Side-chain substitutions in a nanobody directed at a bacterial endonuclease

The target was a bacterial endonuclease, or possibly a single domain of one, with the sequence: MYLYIVQSQKDFSFYIGTTERLMERLKEHNKGLSTFTRTKRPWILVYCEWYRSKTDCLKRERQLKKHKMGWRKIKERIKNSIMRG

The binder was a nanobody, numbered here sequentially along its chain, which started as: QVQLQESGGGLVQPGGSLRLSCAASGSSFSSYDVGWYRQAPGKQREQVATIYSNGNTEYADSVKGRFTISRDNAKNTVYLQMNSLKPEDTAVYYCNADSGPRGGEAYDSWGQGTQVTVSS

A model of the two together, with the target as the first chain:
């Protein structure tokens, strides 16, 4: 199971999610099949983590969304992969 | 969703002071972490100072003791007080507001920048 981060090329905001099918999920976002991501297309993948355990992936997602320091550390680590507005 | 406007840049002699302002429009600014970044010609953009929504601050080593970040949530404004300015502080200074990824969405807003030039 993947934890993934995509960045909007329209307004440079981020969306964080989990999926078992990373490439299919990215295509769904870029086809406008999700209400939030539809208006901010196109999206690019900027980061992912793979977990064998769904439980571990969901725990990681919850921790990342709750603790801003972990979020900021990822952004710094991948600063060459993200667009600044 | 916030929109940011920097101001307060200019030309100053070494040893001088400037105060930069980052004014926000839009909702929920008090919940954003706000940072000042700078970029000199030919260099990567670097963090200068950050003020978190809980009031904690963080500084780059190169500016500690000289720069002070503060926020006034009633005015939706974050300030950078820059004292004892040096030529190496010359850069375009950018304000950034980061909502964090709560709810799966993270809004990351940048201002257009304000020039700071330190020369005799």
């Amino acid at each position: 199971m993947y934890l993934y981060i995509v960045q909007s090329q329209k307004d440079f905001s981020f969306y964080i999610g989990t999926t078992e099918r990373l490439m299919e999920r990215l295509k769904e976002h870029n086809k406008g099949l999700s209400t939030f991501t539809r208006t901010k297309r196109p999206w690019i993948l900027v980061y992912c983590e793979w977990y064998r355990s769904k439980t571990d992936c969901l725990k990681r997602e919850r921790q990342l969304k709750k603790h801003k320091m972990g979020w900021r550390k990822i952004k710094e680590r991948i600063k060459n992969s993200i667009m600044r507005g | 969703q916030v929109q940011l406007q920097e101001s307060g840049g200019g030309l100053v002699q070494p040893g001088g002071s400037l105060r930069l302002s980052c004014a926000a429009s839009g909702s929920s600014f008090s919940s954003y972490d706000v940072g000042w970044y700078r970029q000199a010609p030919g260099k990567q953009r670097e963090q200068v100072a950050t003020i978190y929504s809980n009031g904690n601050t963080e500084y780059a080593d190169s500016v500690k003791g000289r720069f002070t970040i503060s926020r006034d949530n009633a005015k939706n404004t974050v300030y950078l007080q820059m004292n004892s300015l040096k030529p190496e502080d010359t850069a375009v200074y950018y304000c950034n507001a980061d909502s964090g990824p709560r709810g799966g969405e993270a809004y990351d807003s940048w201002g257009q920048g304000t020039q700071v030039t330190v020369s005799s």

The site on the target combined strand residues F12 to I16 with helical residues including F36, K65, K68, W71, R72 and K75, and loop residues such as R84. The nanobody approached it with its three variable loops, CDR1 to CDR3, and part of its framework. All structures and changes in binding described here were computed, and none was measured.

1. Our model estimated that G100E, in CDR3, diminished binding. The glycine had only grazed target K68 and W71, and with glutamate no reliable complex was predicted. Despite the nearby positive charge, the loop may have needed the small size or backbone freedom of glycine.

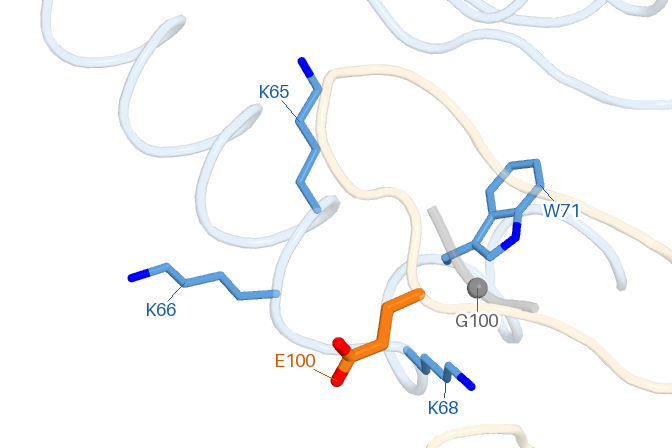
G100E near target K65, K68 and W71, with the old side chain gray, the new one orange and target residues blue. Throughout, dashed lines are the polar contacts of just the one model drawn; some don't hold up in repeat predictions, and the text doesn't count them.

2. With D98R in CDR3, predicted affinity fell. The aspartate had formed a hydrogen bond to target W71 and a salt bridge with K75. Arginine would bring positive charge toward that lysine, a likely reason why the variant could not be placed with confidence.

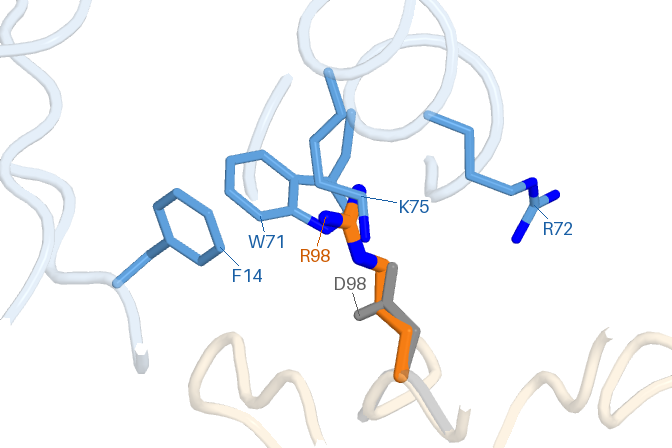
D98R laid onto the earlier pose, near target W71, R72 and K75.

3. The A106P variant was predicted to lose affinity. This CDR3 alanine had rested against target W71 and shared a backbone hydrogen bond with F14. Proline lacks the amide hydrogen used in strand pairing and restricts the backbone, which may explain why no credible binding geometry emerged.

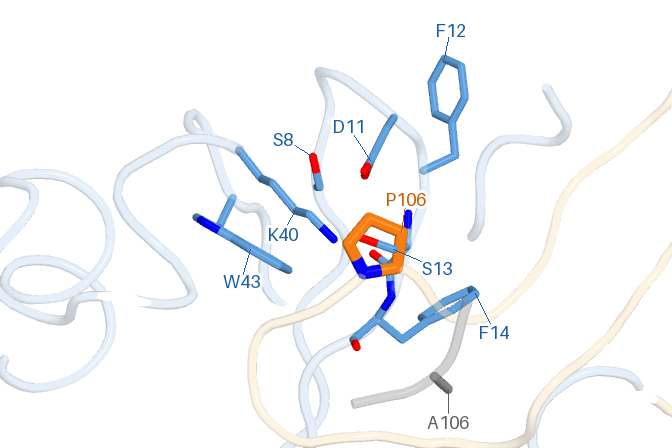
A106P laid onto the earlier pose, near target F12, S13 and F14.

4. The sequence containing E105V was predicted to bind much more tightly, and it became the best design so far. The CDR3 glutamate had lain against target F36, whereas valine only brushed F14 and Y15. These contacts did not explain the gain, although valine's preference for an extended backbone may have helped.

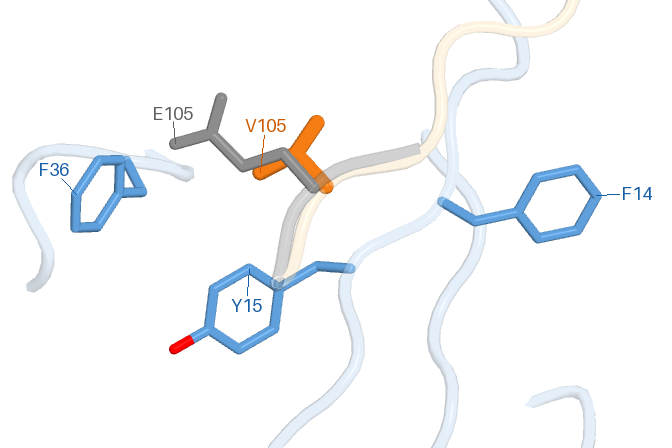
E105V with target F14, Y15 and F36.

5. There was reason to expect that A106P, now combined with V105, made binding much weaker. In this background the alanine touched both target F14 and W71 and kept its backbone bond to F14. Proline again left no dependable pose, consistent with a need for backbone pairing here.

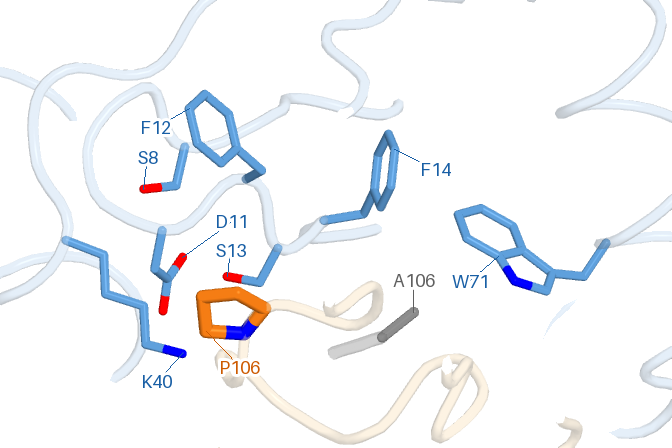
A106P laid onto the earlier pose, near target S13, F14 and W71.

6. Variant A106L/Y107D behaved in the model as a severely compromised binder. Leucine enlarged the side chain facing target F14 and W71, while aspartate replaced a CDR3 tyrosine that had only skimmed S13 and K40. No convincing complex remained, and the loss could not be assigned to either substitution alone.

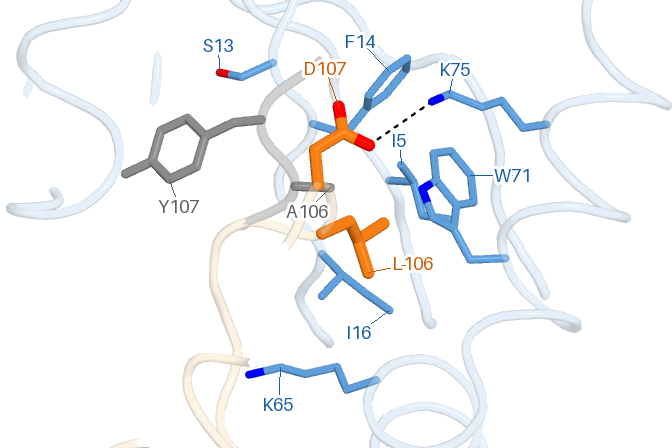
A106L/Y107D with target S13, F14, I16 and W71.

7. Our model estimated that A106Y greatly diminished binding. Tyrosine could in principle have preserved the backbone bond to target F14, yet the binder could no longer be positioned reliably. Its ring was probably too bulky for the space alanine had occupied beside F14 and W71.

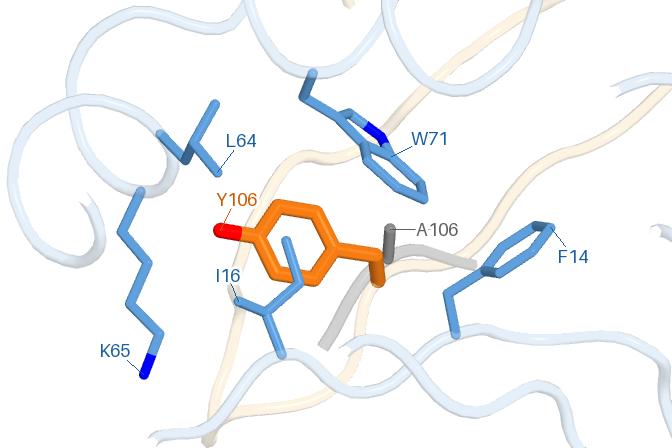
A106Y with target F14, I16, L64 and W71.

8. With D33P in CDR1, predicted affinity fell sharply. The aspartate had formed salt bridges with target K68 and R72, and the proline variant had no trustworthy pose. The lost charge pairing, a distorted binder backbone or both could have been responsible.

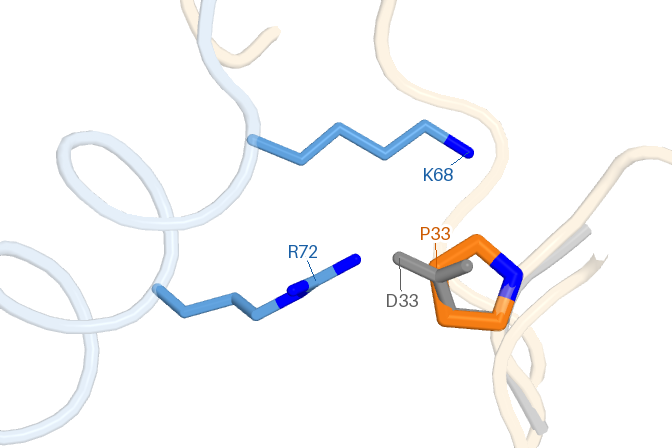
D33P laid onto the earlier pose, near target K68 and R72.

9. The D108V variant gained substantially in predicted affinity and was carried forward with V105. This CDR3 aspartate had touched target F14 and paired with K75. Valine gave up the salt bridge but packed along F12, S13 and F14, with a backbone hydrogen bond to S13, suggesting that a close nonpolar fit against the strand mattered more than the charge. Elsewhere, binder Y37 met target R84, binder S53 and S99 formed hydrogen bonds to R72 and K68 respectively, and binder D33 lost its salt bridge to K68.

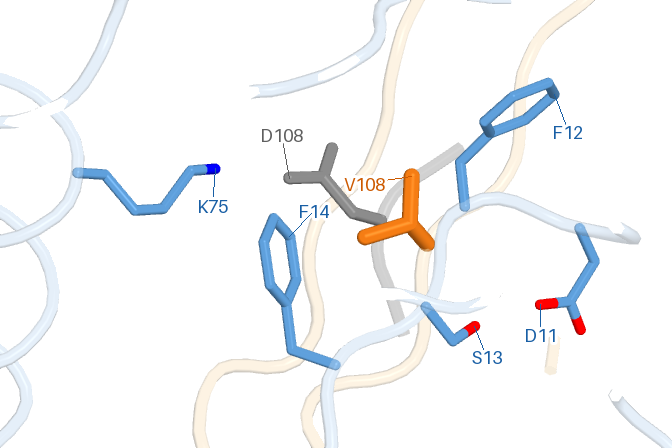
D108V with target F12, S13, F14 and K75.

10. The sequence containing P101L was predicted to bind about as tightly as the best design so far, and was not retained. Leucine kept this CDR3 proline's contacts with target I16, K65 and W71 and also reached L64. Binder R45 gained a hydrogen bond to the target R84 backbone, while binder S99 lost its bond to K68. Either nonpolar side chain appeared adequate.

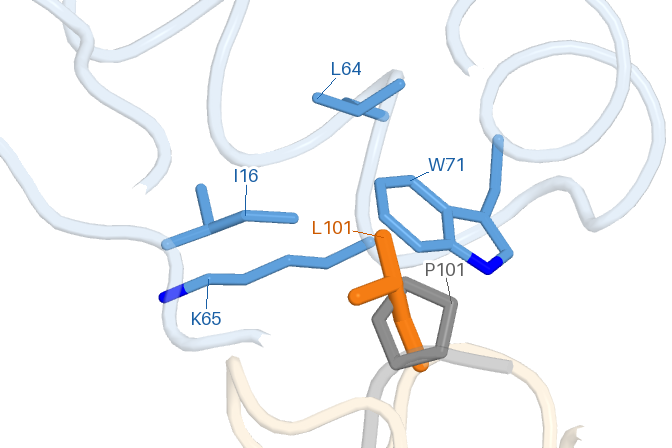
P101L with target I16, L64, K65 and W71.

11. There was reason to expect that V105I made binding neither stronger nor weaker, so valine stayed. The longer isoleucine reached target F36, where valine had only brushed F14 and Y15. Binder Y107 also settled against target K40 and binder R45 bonded to the R84 backbone, but these additions brought no clear advantage.

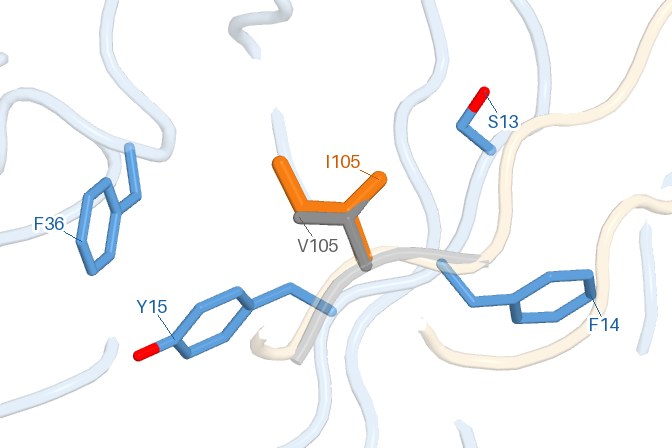
V105I with target F14, Y15 and F36.

12. Variant V108Y behaved in the model as a compromised binder. Tyrosine still touched target F12 and F14 and extended to I82, but it lost the packing and backbone bond at S13. The contacts that binder Y37, S53 and S99 had gained with V108 also disappeared, although binder Q1 and R45 made new bonds to target D11 and R84. The larger ring may have shifted the loop away from the strand.

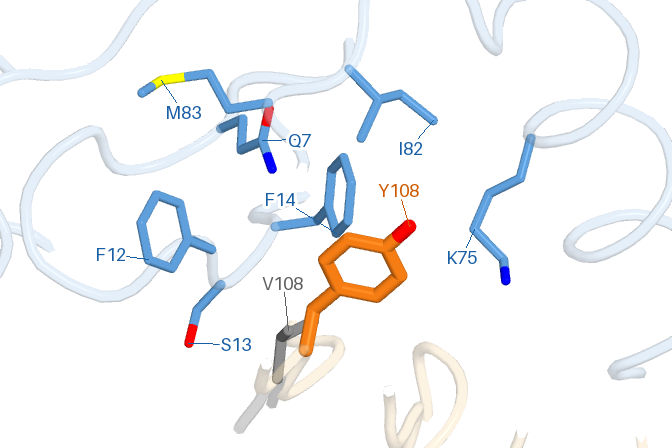
V108Y with target F12, S13, F14 and I82.

13. Our model estimated that S31I/V108D greatly diminished binding. In CDR1, isoleucine kept serine's backbone hydrogen bond to target K68. Aspartate at 108 recovered the K75 salt bridge but lost F12 and S13, and the accompanying changes seen in candidate 9 were reversed. That candidate pointed to the reversion as the likely cause, though S31I was not tested alone.

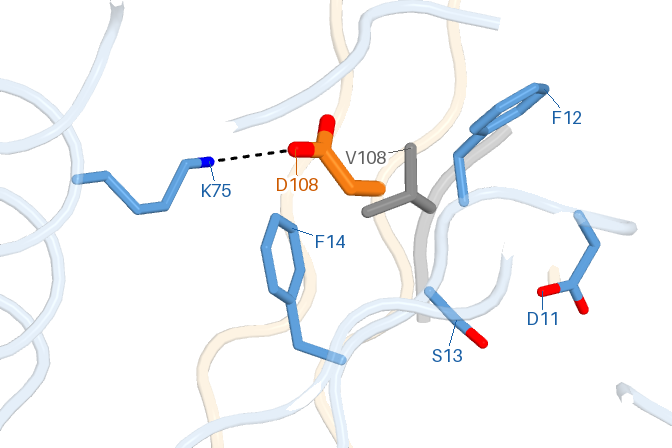
V108D with target F12, S13, F14 and K75.

14. With A106I/Y107L, predicted affinity rose, and the pair joined V105 and V108 in the best design so far. I106 kept the backbone bond to target F14 and the packing on F14 and W71, and added I16. L107 lay against F36, whereas tyrosine had scarcely touched S13. Binder R45 gained hydrogen bonds with target R84 and binder P101 met K68, while binder S99 lost its bond to K68. Fuller nonpolar packing plausibly helped, but neither substitution was isolated. The contrast with A106L/Y107D could have reflected side-chain shape at 106, charge at 107 or the changed background.

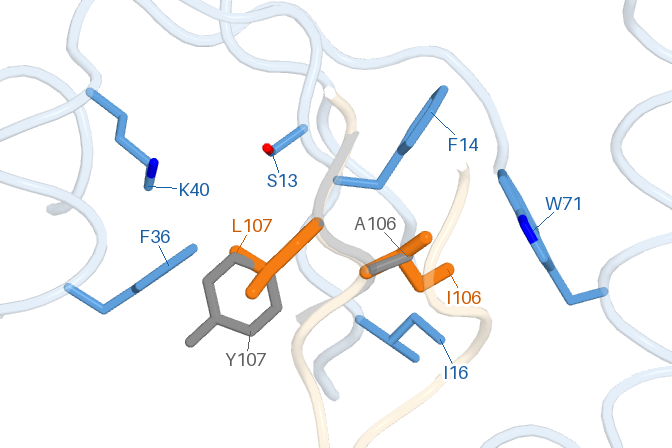
A106I/Y107L with target F14, I16, F36 and W71.

15. The D98F variant was predicted to lose much of its affinity. Phenylalanine could supply neither the hydrogen bond to target W71 nor the salt bridge with K75, and no confident complex was obtained. Together with D98R, this suggested that the position needed a small acidic side chain.

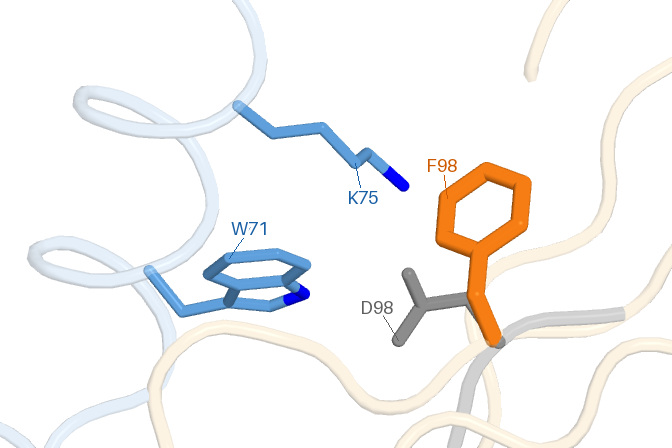
D98F laid onto the earlier pose, near target W71 and K75.

16. The sequence containing S53E was predicted to bind with essentially unchanged tightness, and serine was kept. In CDR2, the serine's hydrogen bonds to target K68 and R72 gave way to a salt bridge with K68. Both residues suited this basic patch, and the exchange seemed roughly even.

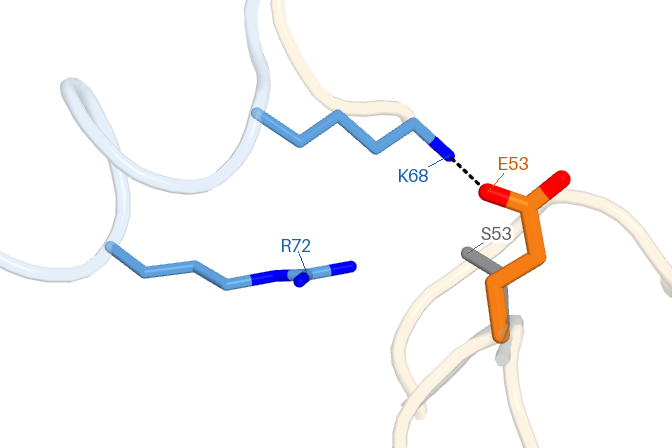
S53E with target K68 and R72.

17. There was reason to expect that V105E made binding neither stronger nor weaker, and valine remained. Both side chains packed against target F36 in this background. The large advantage of valine in candidate 4 therefore seemed to depend on context, perhaps fading once positions 106 to 108 held the loop against the target.

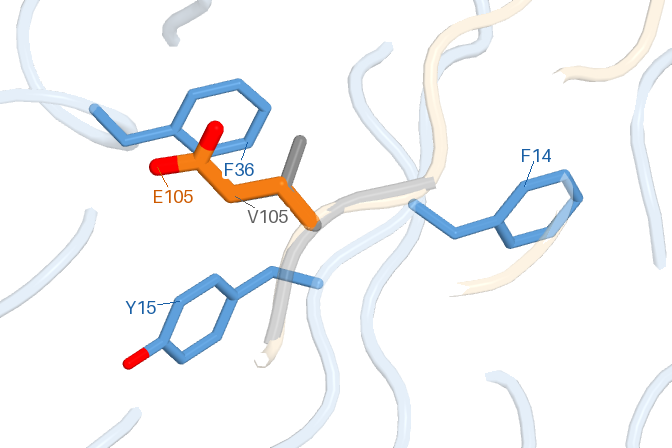
V105E with target F14, Y15 and F36.

The best design overall was candidate 14, carrying E105V/A106I/Y107L/D108V. It had a confidently modelled interface and was predicted to bind far better than the starting nanobody. Its sequence was: QVQLQESGGGLVQPGGSLRLSCAASGSSFSSYDVGWYRQAPGKQREQVATIYSNGNTEYADSVKGRFTISRDNAKNTVYLQMNSLKPEDTAVYYCNADSGPRGGVILVSWGQGTQVTVSS

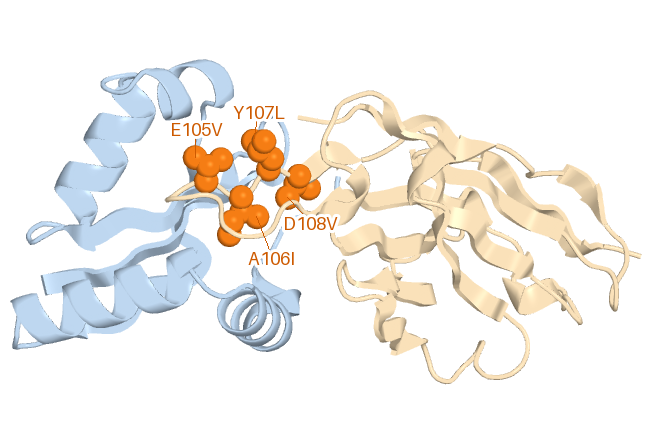
The final complex, with the target pale blue, the binder pale orange and side chains that differ from the start as orange spheres.

The predictions favored a CDR3 that followed the target strand, with backbone hydrogen bonds from binder G104 to I16, I106 to F14 and V108 to S13. Compact nonpolar side chains suited this stretch: valine at 108 against target F12 and F14, and isoleucine at 106 against F14, I16 and W71, together with leucine at 107 against F36. Proline or leucine served at binder 101, and position 105 was tolerant once its neighbors had changed.

Against the target's basic helical face, the predictions favored polar and acidic partners: binder D98 for W71 and K75, D33 for R72, and serine or glutamate at 53 for K68. They argued against proline at 33 or 106, tyrosine at 106 or 108, glutamate in place of G100, and arginine or phenylalanine in place of D98. Acidic residues were not favored everywhere, since at 108 the modelled fit against the strand outweighed a salt bridge.